The target is the HTH-type transcriptional regulator SinR from Eubacteriales.

Target sequence: MGNYTRYYNIIGENIAYYRKKKHLTQEGLALKANISRVHISHIEAKNVHKAPSLDILFRLCDILDIEPYQLFKEREDM

Starting antibody Fv, heavy and light chains: VH: QVQLVQSGAELKKPGASVKLSCKASGYTFTDYSISWVKQATGQGLEWIGEIVLRLDATYYNEKFKGRATLTADKSTSTAYMELRSLRSEDSAVYFCARGSTEEDGPIWGTGTTVTVSS VL: DIQMTQSPSSLSASVGDRVTITCKASDHIDGELAWYQQKPGQAPRLLISGADDLETGVPSRFSGSGTGKDYTLTISSLQPEDFATYYCQQELMRPLTFGGGTKVEIK

Predicted complex (target, then binder):
């Protein structure tokens, strides 16, 4: 796949992690972000190359109450 | 053999209402959304709205808000669209479609022709 | 609302031609775009989802590409059965708007 797959997988896993800590379903997060649940699913899925816009990523950070760098950080439990 | 079977053609006068049906079979009805799409003769496709059955939520294109009502009967796996205060520009084919998921594309009904004439 | 501008509105082509149809979104749709084929009297048929994911049973001469706001459907070698109207639809956010359509006619 492309050279960016690892980074999209990191972002997706972090979104899923922080979403679950907030006790949100993918549907719940999508509703708060005003986008489709299918798009949230694509962002979180491994090896999916539908690049989310920065505006959407920043909106997700606001909803999840995290800073943008946390989406890019490889956590020890990864 | 997923199917969406739509009700038969309708002939209406201006000012009347119409209620179209869309009966689903071959899948778990409440796991998917149902959307409605208008196509006037010789024209493109226009999204009317959708009903998300798992949430019991409806969403409408602003153009149709106030005149269209989307409902469903989960016991018969049937979705409905009612369009009120019909005008001649409402003459069209109306499709229902099962919404896509990350694994499945949408499934379309065969359409119902509505003719509004004086 | 996200508006979808599709071009051209119509084109004439011969069997074997390479055909390109474009859709431009008024805002980023992040690859959440479907392409449909429609023949008279029929429901739309899904060709491509997610901008570039070919649906099962759709011939490989059809392909999709694009990112951000700009998306393209390509038919690499037009066949007699491909004369139809094509529509794009964005699926990022409601209302799930369609492009105006492109009628592909035999020359």
């Amino acid at each position: 796949m492309g050279n960016y797959t690892r980074y999209y997988n990191i972002i997706g896993e972090n979104i899923a992690y922080y979403r679950k800590k907030k006790h949100l379903t993918q549907e719940g997060l999508a509703l708060k972000a005003n986008i489709s649940r299918v798009h949230i699913s694509h962002i979180e899925a491994k090896n999916v190359h539908k690049a989310p816009s920065l505006d959407i990523l920043f909106r997700l950070c606001d909803i999840l109450d995290i800073e943008p760098y946390q989406l890019f950080k490889e956590r020890e439990d990864m | 053999q997923v199917q969406l079977v739509q009700s038969g053609a309708e002939l209406k006068k201006p000012g009347a209402s119409v209620k179209l049906s869309c009966k689903a079979s071959g899948y778990t009805f409440t796991d998917y959304s149902i959307s409605w799409v208008k196509q006037a003769t010789g024209q493109g496709l226009e999204w009317i709205g959708e009903i998300v059955l798992r949430l019991d939520a409806t969403y409408y294109n602003e153009k149709f808000k106030g005149r269209a009502t989307l409902t469903a009967d989960k016991s018969t796996s049937t979705a409905y669209m009612e369009l009120r205060s019909l005008r001649s520009e409402d003459s069209a084919v109306y499709f229902c479609a099962r919404g896509s998921t990350e694994e499945d594309g949408p499934i379309w009904g065969t359409g119902t022709t509505v003719t509004v004439s004086s | 609302d996200i508006q979808m501008t599709q071009s051209p509105s119509s084109l004439s082509a011969s069997v074997g031609d390479r055909v390109t149809i474009t859709c431009k979104a008024s805002d980023h749709i992040d690859g959440e775009l479907a392409w449909y084929q429609q023949k008279p009297g029929q429901a739309p048929r899904l060709l491509i989802s997610g901008a570039d994911d070919l649906e099962t049973g759709v011939p490989s001469r059809f392909s999709g590409s694009g990112t951000g706001k700009d998306y393209t459907l390509t038919i690499s070698s037009l066949q007699p059965e491909d004369f139809a109207t094509y529509y794009c639809q964005q699926e990022l956010m409601r209302p799930l708007t369609f492009g105006g359509g492109t009628k592909v006619e035999i020359k």

All structures and effects on binding described here are computed, not measured.

The first candidate carries light L96Y (numbering is sequential along each chain), and its predicted interface is far better than that of the starting design. Light Leu96, in CDR-L3, has no consistent contact with the target, whereas Tyr96 rests against target Ser36. The larger aromatic side chain probably spans a gap that leucine leaves open. This candidate becomes the current lead.

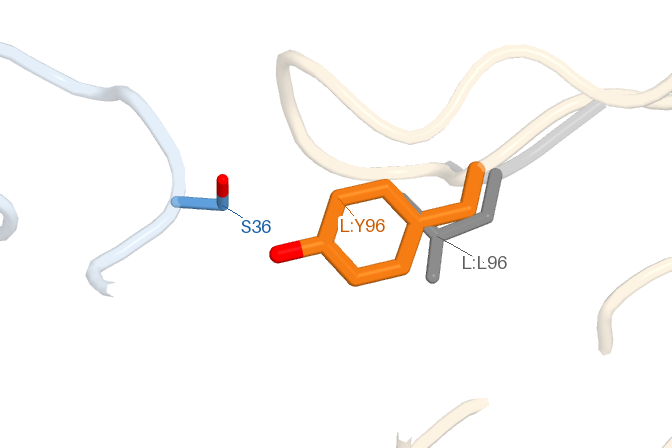
Light L96Y beside target Ser36, with the old side chain in gray, the new one in orange and the target in blue. Each close-up shows one of several predicted models, with close polar atoms joined by dashes; some don't hold up in repeat predictions, and the text doesn't count them.

Under light E32Y, the interface is expected to become much weaker. Light Glu32, in CDR-L1, hydrogen-bonds to target His39 and His42 and also lies against His39. With tyrosine there, the complex cannot be modelled reliably. A likely reason is that a bulky ring cannot replace a carboxylate shared between two histidines. The change is dropped.

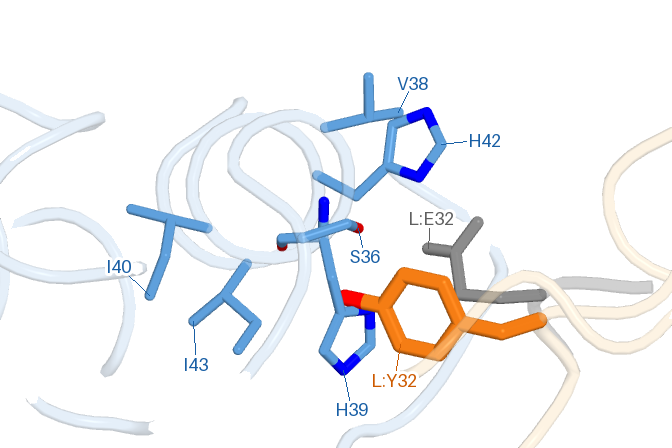
Light E32Y, overlaid on the earlier design's pose, near target Val38, His39 and His42.

Carrying heavy Y59T, the binder is predicted to bind about as well as the current lead. Heavy Tyr59, in CDR-H2, leans on target Leu31, which the shorter threonine only grazes. Elsewhere, heavy Val52 meets target Glu27 and light Arg94 gains hydrogen bonds to target Asn34 and Ile35, while packing is lost between heavy Glu102 and target Ser41 and between light Leu92 and target Ile35. These shifts may cancel out, and the lead keeps Tyr59.

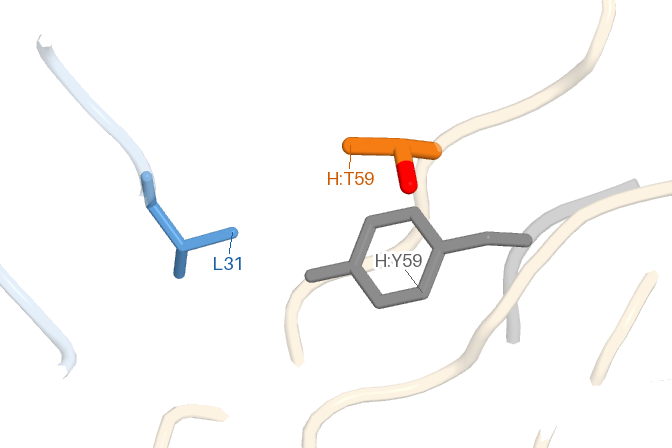
Heavy Y59T beside target Leu31.

After heavy T101P/E102M, the modelled interface is much less stable than the current lead's. In CDR-H3, Glu102 forms a salt bridge with target Arg37 and both hydrogen-bonds to and rests against target Ser41. Methionine trades all of this for packing against target His42. Position 101 only brushes the target as either threonine or proline. The lost polar contacts could explain the result, but proline may also constrain the loop, and neither change is kept.

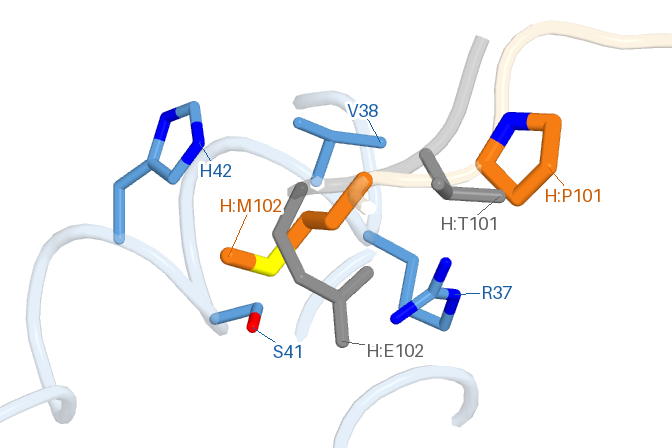
Heavy T101P/E102M with target Arg37, Val38, Ser41 and His42.

For light E32A, predicted binding is worse than that of the current lead. Alanine still touches target His39 but cannot hydrogen-bond to either histidine. Heavy Glu102 also loses its hold on target Arg37 and Ser41, and new contacts from heavy Val52 to target Glu27 and from the heavy Ser100 backbone to target Arg37 apparently do not compensate. A small side chain seems to fit here without doing the work of glutamate, which stays.

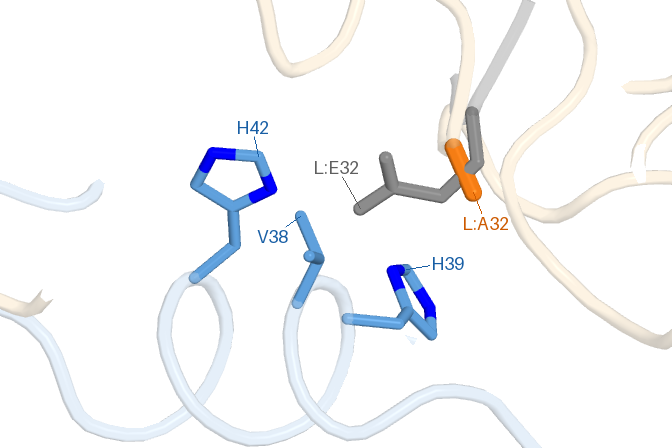
Light E32A with target Val38, His39 and His42.

With light D53W, the interface is predicted to become much weaker. Light Asp53, in CDR-L2, forms a salt bridge with target Lys50, whereas tryptophan lies against that lysine and target His42. The neighbouring light Asp52 loses its own salt bridge to Lys50, although light Leu92 gains contact with target Ile56. Added packing is probably a poor exchange for both of the lysine's acidic partners, and the current lead stands.

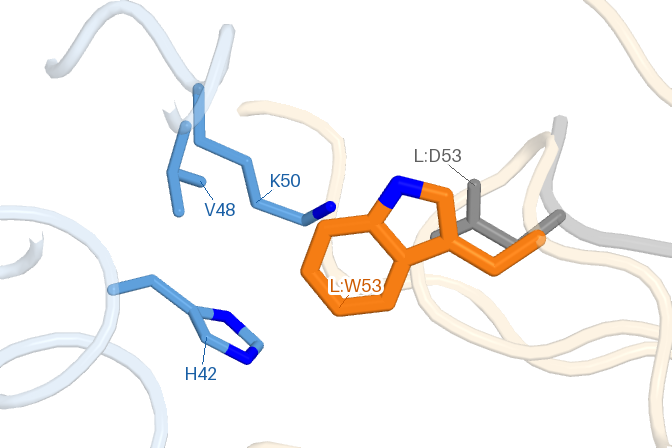
Light D53W with target His42, Val48 and Lys50.

The candidate carrying light L92S is impaired in computed binding relative to the current lead. Light Leu92, in CDR-L3, sits against target Ile35 and His39 and shares a backbone-to-backbone hydrogen bond with target Ser36. Serine preserves that bond but replaces the packing with a hydrogen bond to His39, while light Glu32 loses its own bond to that histidine. The site appears to favor nonpolar bulk over another polar group, so leucine is retained.

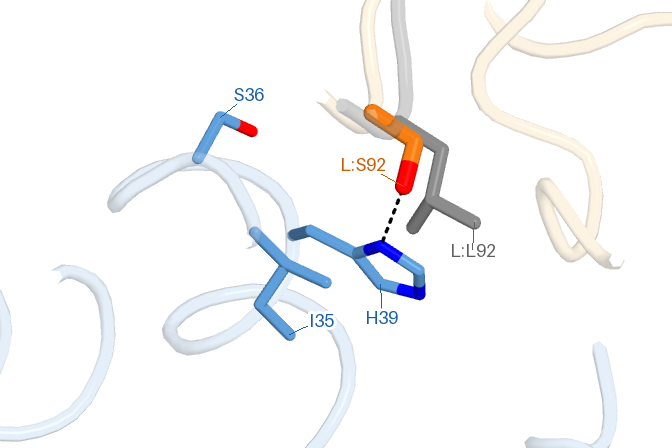
Light L92S with target Ile35, Ser36 and His39.

After heavy Y59F/light E32T, the interface is expected to be far less stable. No dependable bound arrangement emerges, so the new contacts are unknown. Phenylalanine retains the ring of the tyrosine that meets target Leu31, whereas threonine is short, branched and unlikely to span target His39 and His42. The light-chain change is thus the likelier cause, though the pair does not isolate it. Both are discarded.

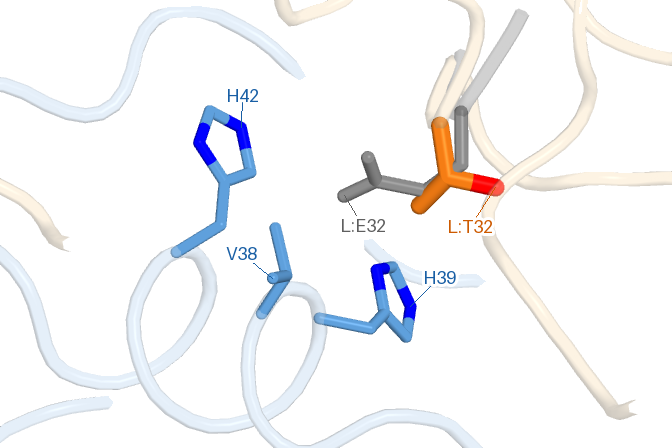
Light E32T with target Val38, His39 and His42.

For light D30E/G50R, the predicted interface is better than that of the current lead. In CDR-L1, Glu30 keeps the hydrogen bonds that aspartate makes to the side chain and backbone of target Ser53 and still lies against target His39. It gives up a hydrogen bond to His39 and packing with target Pro52 and Ser53, but reaches target Ile56.

In CDR-L2, Arg50 retains glycine's backbone hydrogen bond to target Lys50 and adds packing and a hydrogen bond with target His42. It also brings positive charge near Lys50, and light Asp53 loses its salt bridge there. The reach of the longer side chains seems to outweigh these costs, though neither can be credited alone. Both enter the current lead.

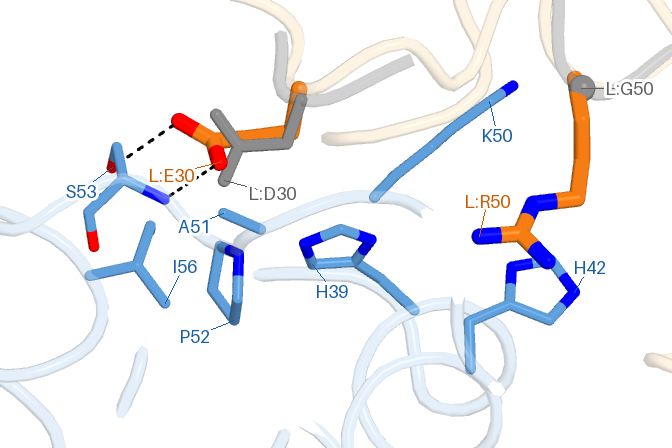
Light D30E/G50R with target His39, His42, Lys50, Ser53 and Ile56.

Under light E32D/D52N, the modelled interface becomes much weaker. Light Asp32 keeps its contacts with target His39 but, one methylene shorter than glutamate, no longer bonds to target His42. In CDR-L2, the neutral Asn52 forfeits the salt bridge to target Lys50 and finds no lasting replacement. Either loss may matter, the first a question of reach and the second of charge. Neither change is carried forward.

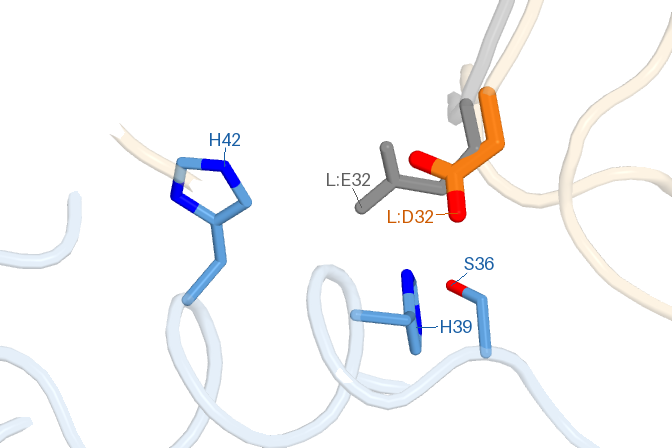
Light E32D with target Ser36, His39 and His42.

Carrying heavy L55H/light E32W, the binder is predicted to be greatly impaired relative to the current lead. Heavy Leu55, in CDR-H2, rests against target Glu27 in the lead, but this candidate cannot be placed on the target with any certainty. Tryptophan may crowd the two target histidines, as tyrosine may at the same position, although a cost from heavy His55 cannot be excluded. The lead is unchanged.

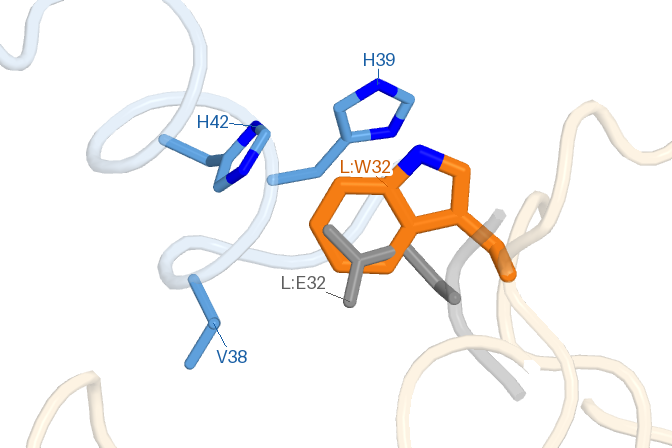
Light E32W with target Val38, His39 and His42.

After heavy S100T/light E30N, the computed interface is less stable. Heavy position 100, in CDR-H3, only skims target Val38 with either side chain. Light Asn30, however, loses the hydrogen bonds to target Ser53 and scarcely reaches target His39 and Ile56, even as light Leu92 picks up contact with Ile56. The shorter, uncharged amide is the more probable source of the decline, and both changes are set aside.

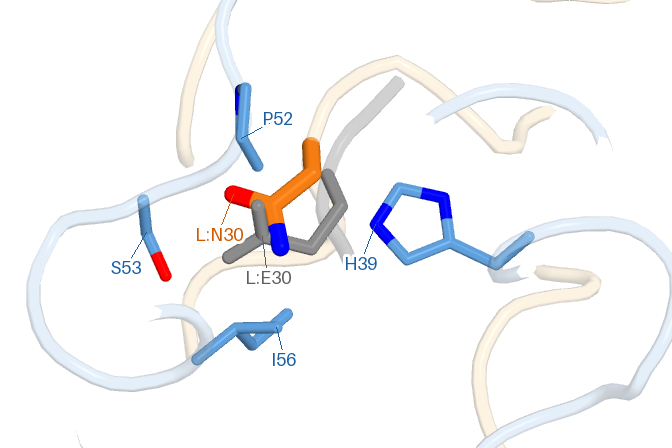
Light E30N with target His39, Pro52, Ser53 and Ile56.

For light E30D/E32F, expected binding is far worse than that of the current lead. The bound structure is too uncertain for contacts to be read. Aspartate at light position 30 engages target Ser53 in earlier leads, so suspicion falls mainly on light Phe32, whose ring cannot make glutamate's hydrogen bonds to target His39 and His42. Both glutamates stay.

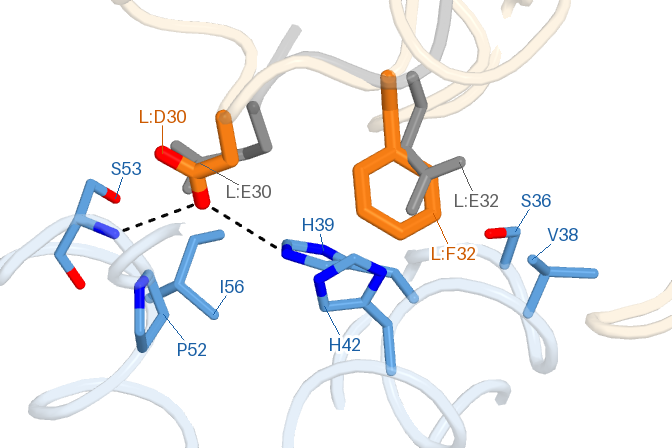
Light E30D/E32F with target His39, His42, Ser53 and Ile56.

Under heavy T101E/light G31S, the interface is predicted to become stronger. Heavy Thr101 only grazes target Arg37 and Val38, whereas Glu101 forms a salt bridge with Arg37. Heavy Glu102 gives up its own bridge to that arginine and gains a hydrogen bond from its backbone to target His42. In CDR-L1, Ser31 touches target Lys50 where glycine has no regular contact, while light Arg50 loses its backbone bond to that lysine. The gain may come from dividing the work between adjacent glutamates, from the serine, or from both. This candidate becomes the current lead.

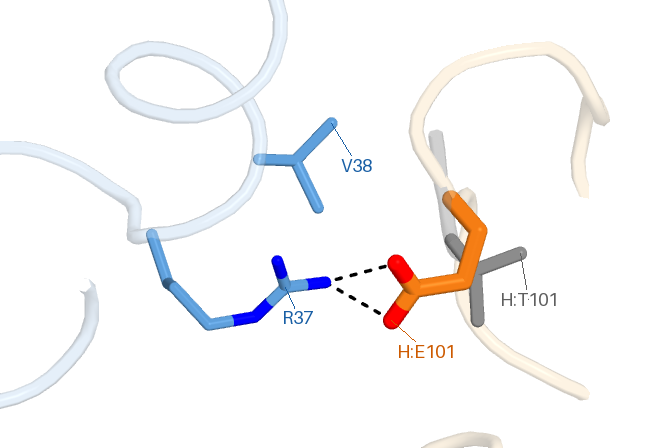
Heavy T101E with target Arg37 and Val38.

Carrying light E32I, the binder is severely impaired in predicted binding. No trustworthy model of the complex results. Isoleucine is close to glutamate in size but branched and nonpolar, which suggests that target His39 and His42 need a polar partner of the proper shape as well as freedom from crowding. The current lead keeps light Glu32.

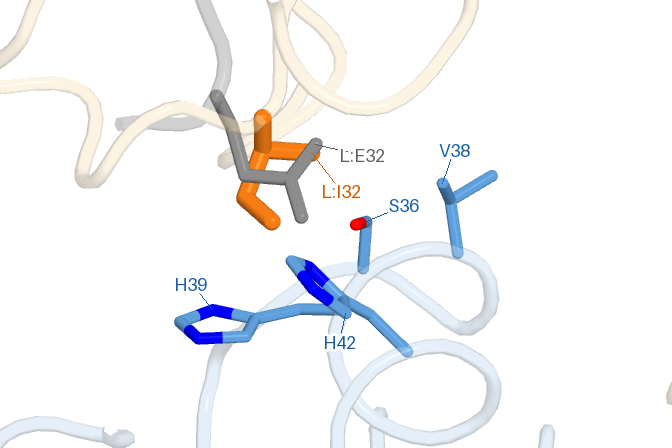
Light E32I with target Ser36, Val38, His39 and His42.

After heavy E101S, the modelled interface is less stable than the current lead's. Serine loses the salt bridge to target Arg37 and makes only glancing contact with target Val38 and His42. Because light Ser31 is still present, this single change supports a contribution from heavy Glu101 itself, probably through its charge and length. The glutamate is retained.

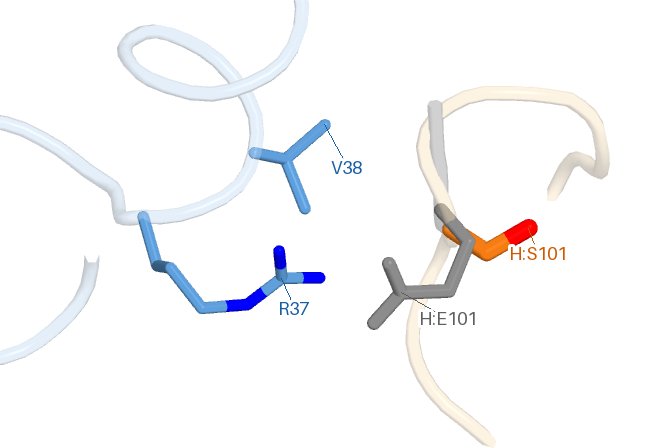
Heavy E101S with target Arg37 and Val38.

The best design overall combines heavy T101E with light D30E/G31S/G50R/L96Y. Its interface is modelled with confidence, and it is predicted to bind far better than the starting design.

Final sequences: VH: QVQLVQSGAELKKPGASVKLSCKASGYTFTDYSISWVKQATGQGLEWIGEIVLRLDATYYNEKFKGRATLTADKSTSTAYMELRSLRSEDSAVYFCARGSEEEDGPIWGTGTTVTVSS VL: DIQMTQSPSSLSASVGDRVTITCKASDHIESELAWYQQKPGQAPRLLISRADDLETGVPSRFSGSGTGKDYTLTISSLQPEDFATYYCQQELMRPYTFGGGTKVEIK

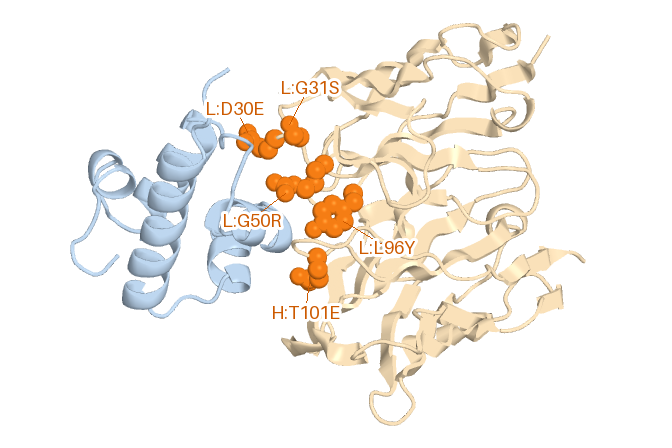
The whole final complex, with the target in pale blue, the binder in pale orange and the side chains that differ from the start as orange spheres.

Against this target, the predictions favor acidic side chains long enough to reach their partners. The clearest case is light Glu32, which spans target His39 and His42; every candidate that replaces it fares worse. Heavy Glu101 pairs with target Arg37, heavy Glu102 bonds to target Ser41, light Glu30 bonds to target Ser53, and light Asp52 pairs with target Lys50. Around these polar contacts, the predictions favor nonpolar bulk at light Leu92, against target Ile35 and His39, and tyrosine at light position 96, against target Ser36. Light Arg50 and Ser31 add packing with target His42 and Lys50, respectively, although their benefit, like that of glutamate over aspartate at light position 30, is seen only in paired changes. Heavy position 59 tolerates threonine as well as tyrosine. The predictions argue against aromatic, branched or shortened side chains at light position 32, a small polar residue at light position 92, and exchanges that leave target Arg37 or Lys50 without an acidic partner.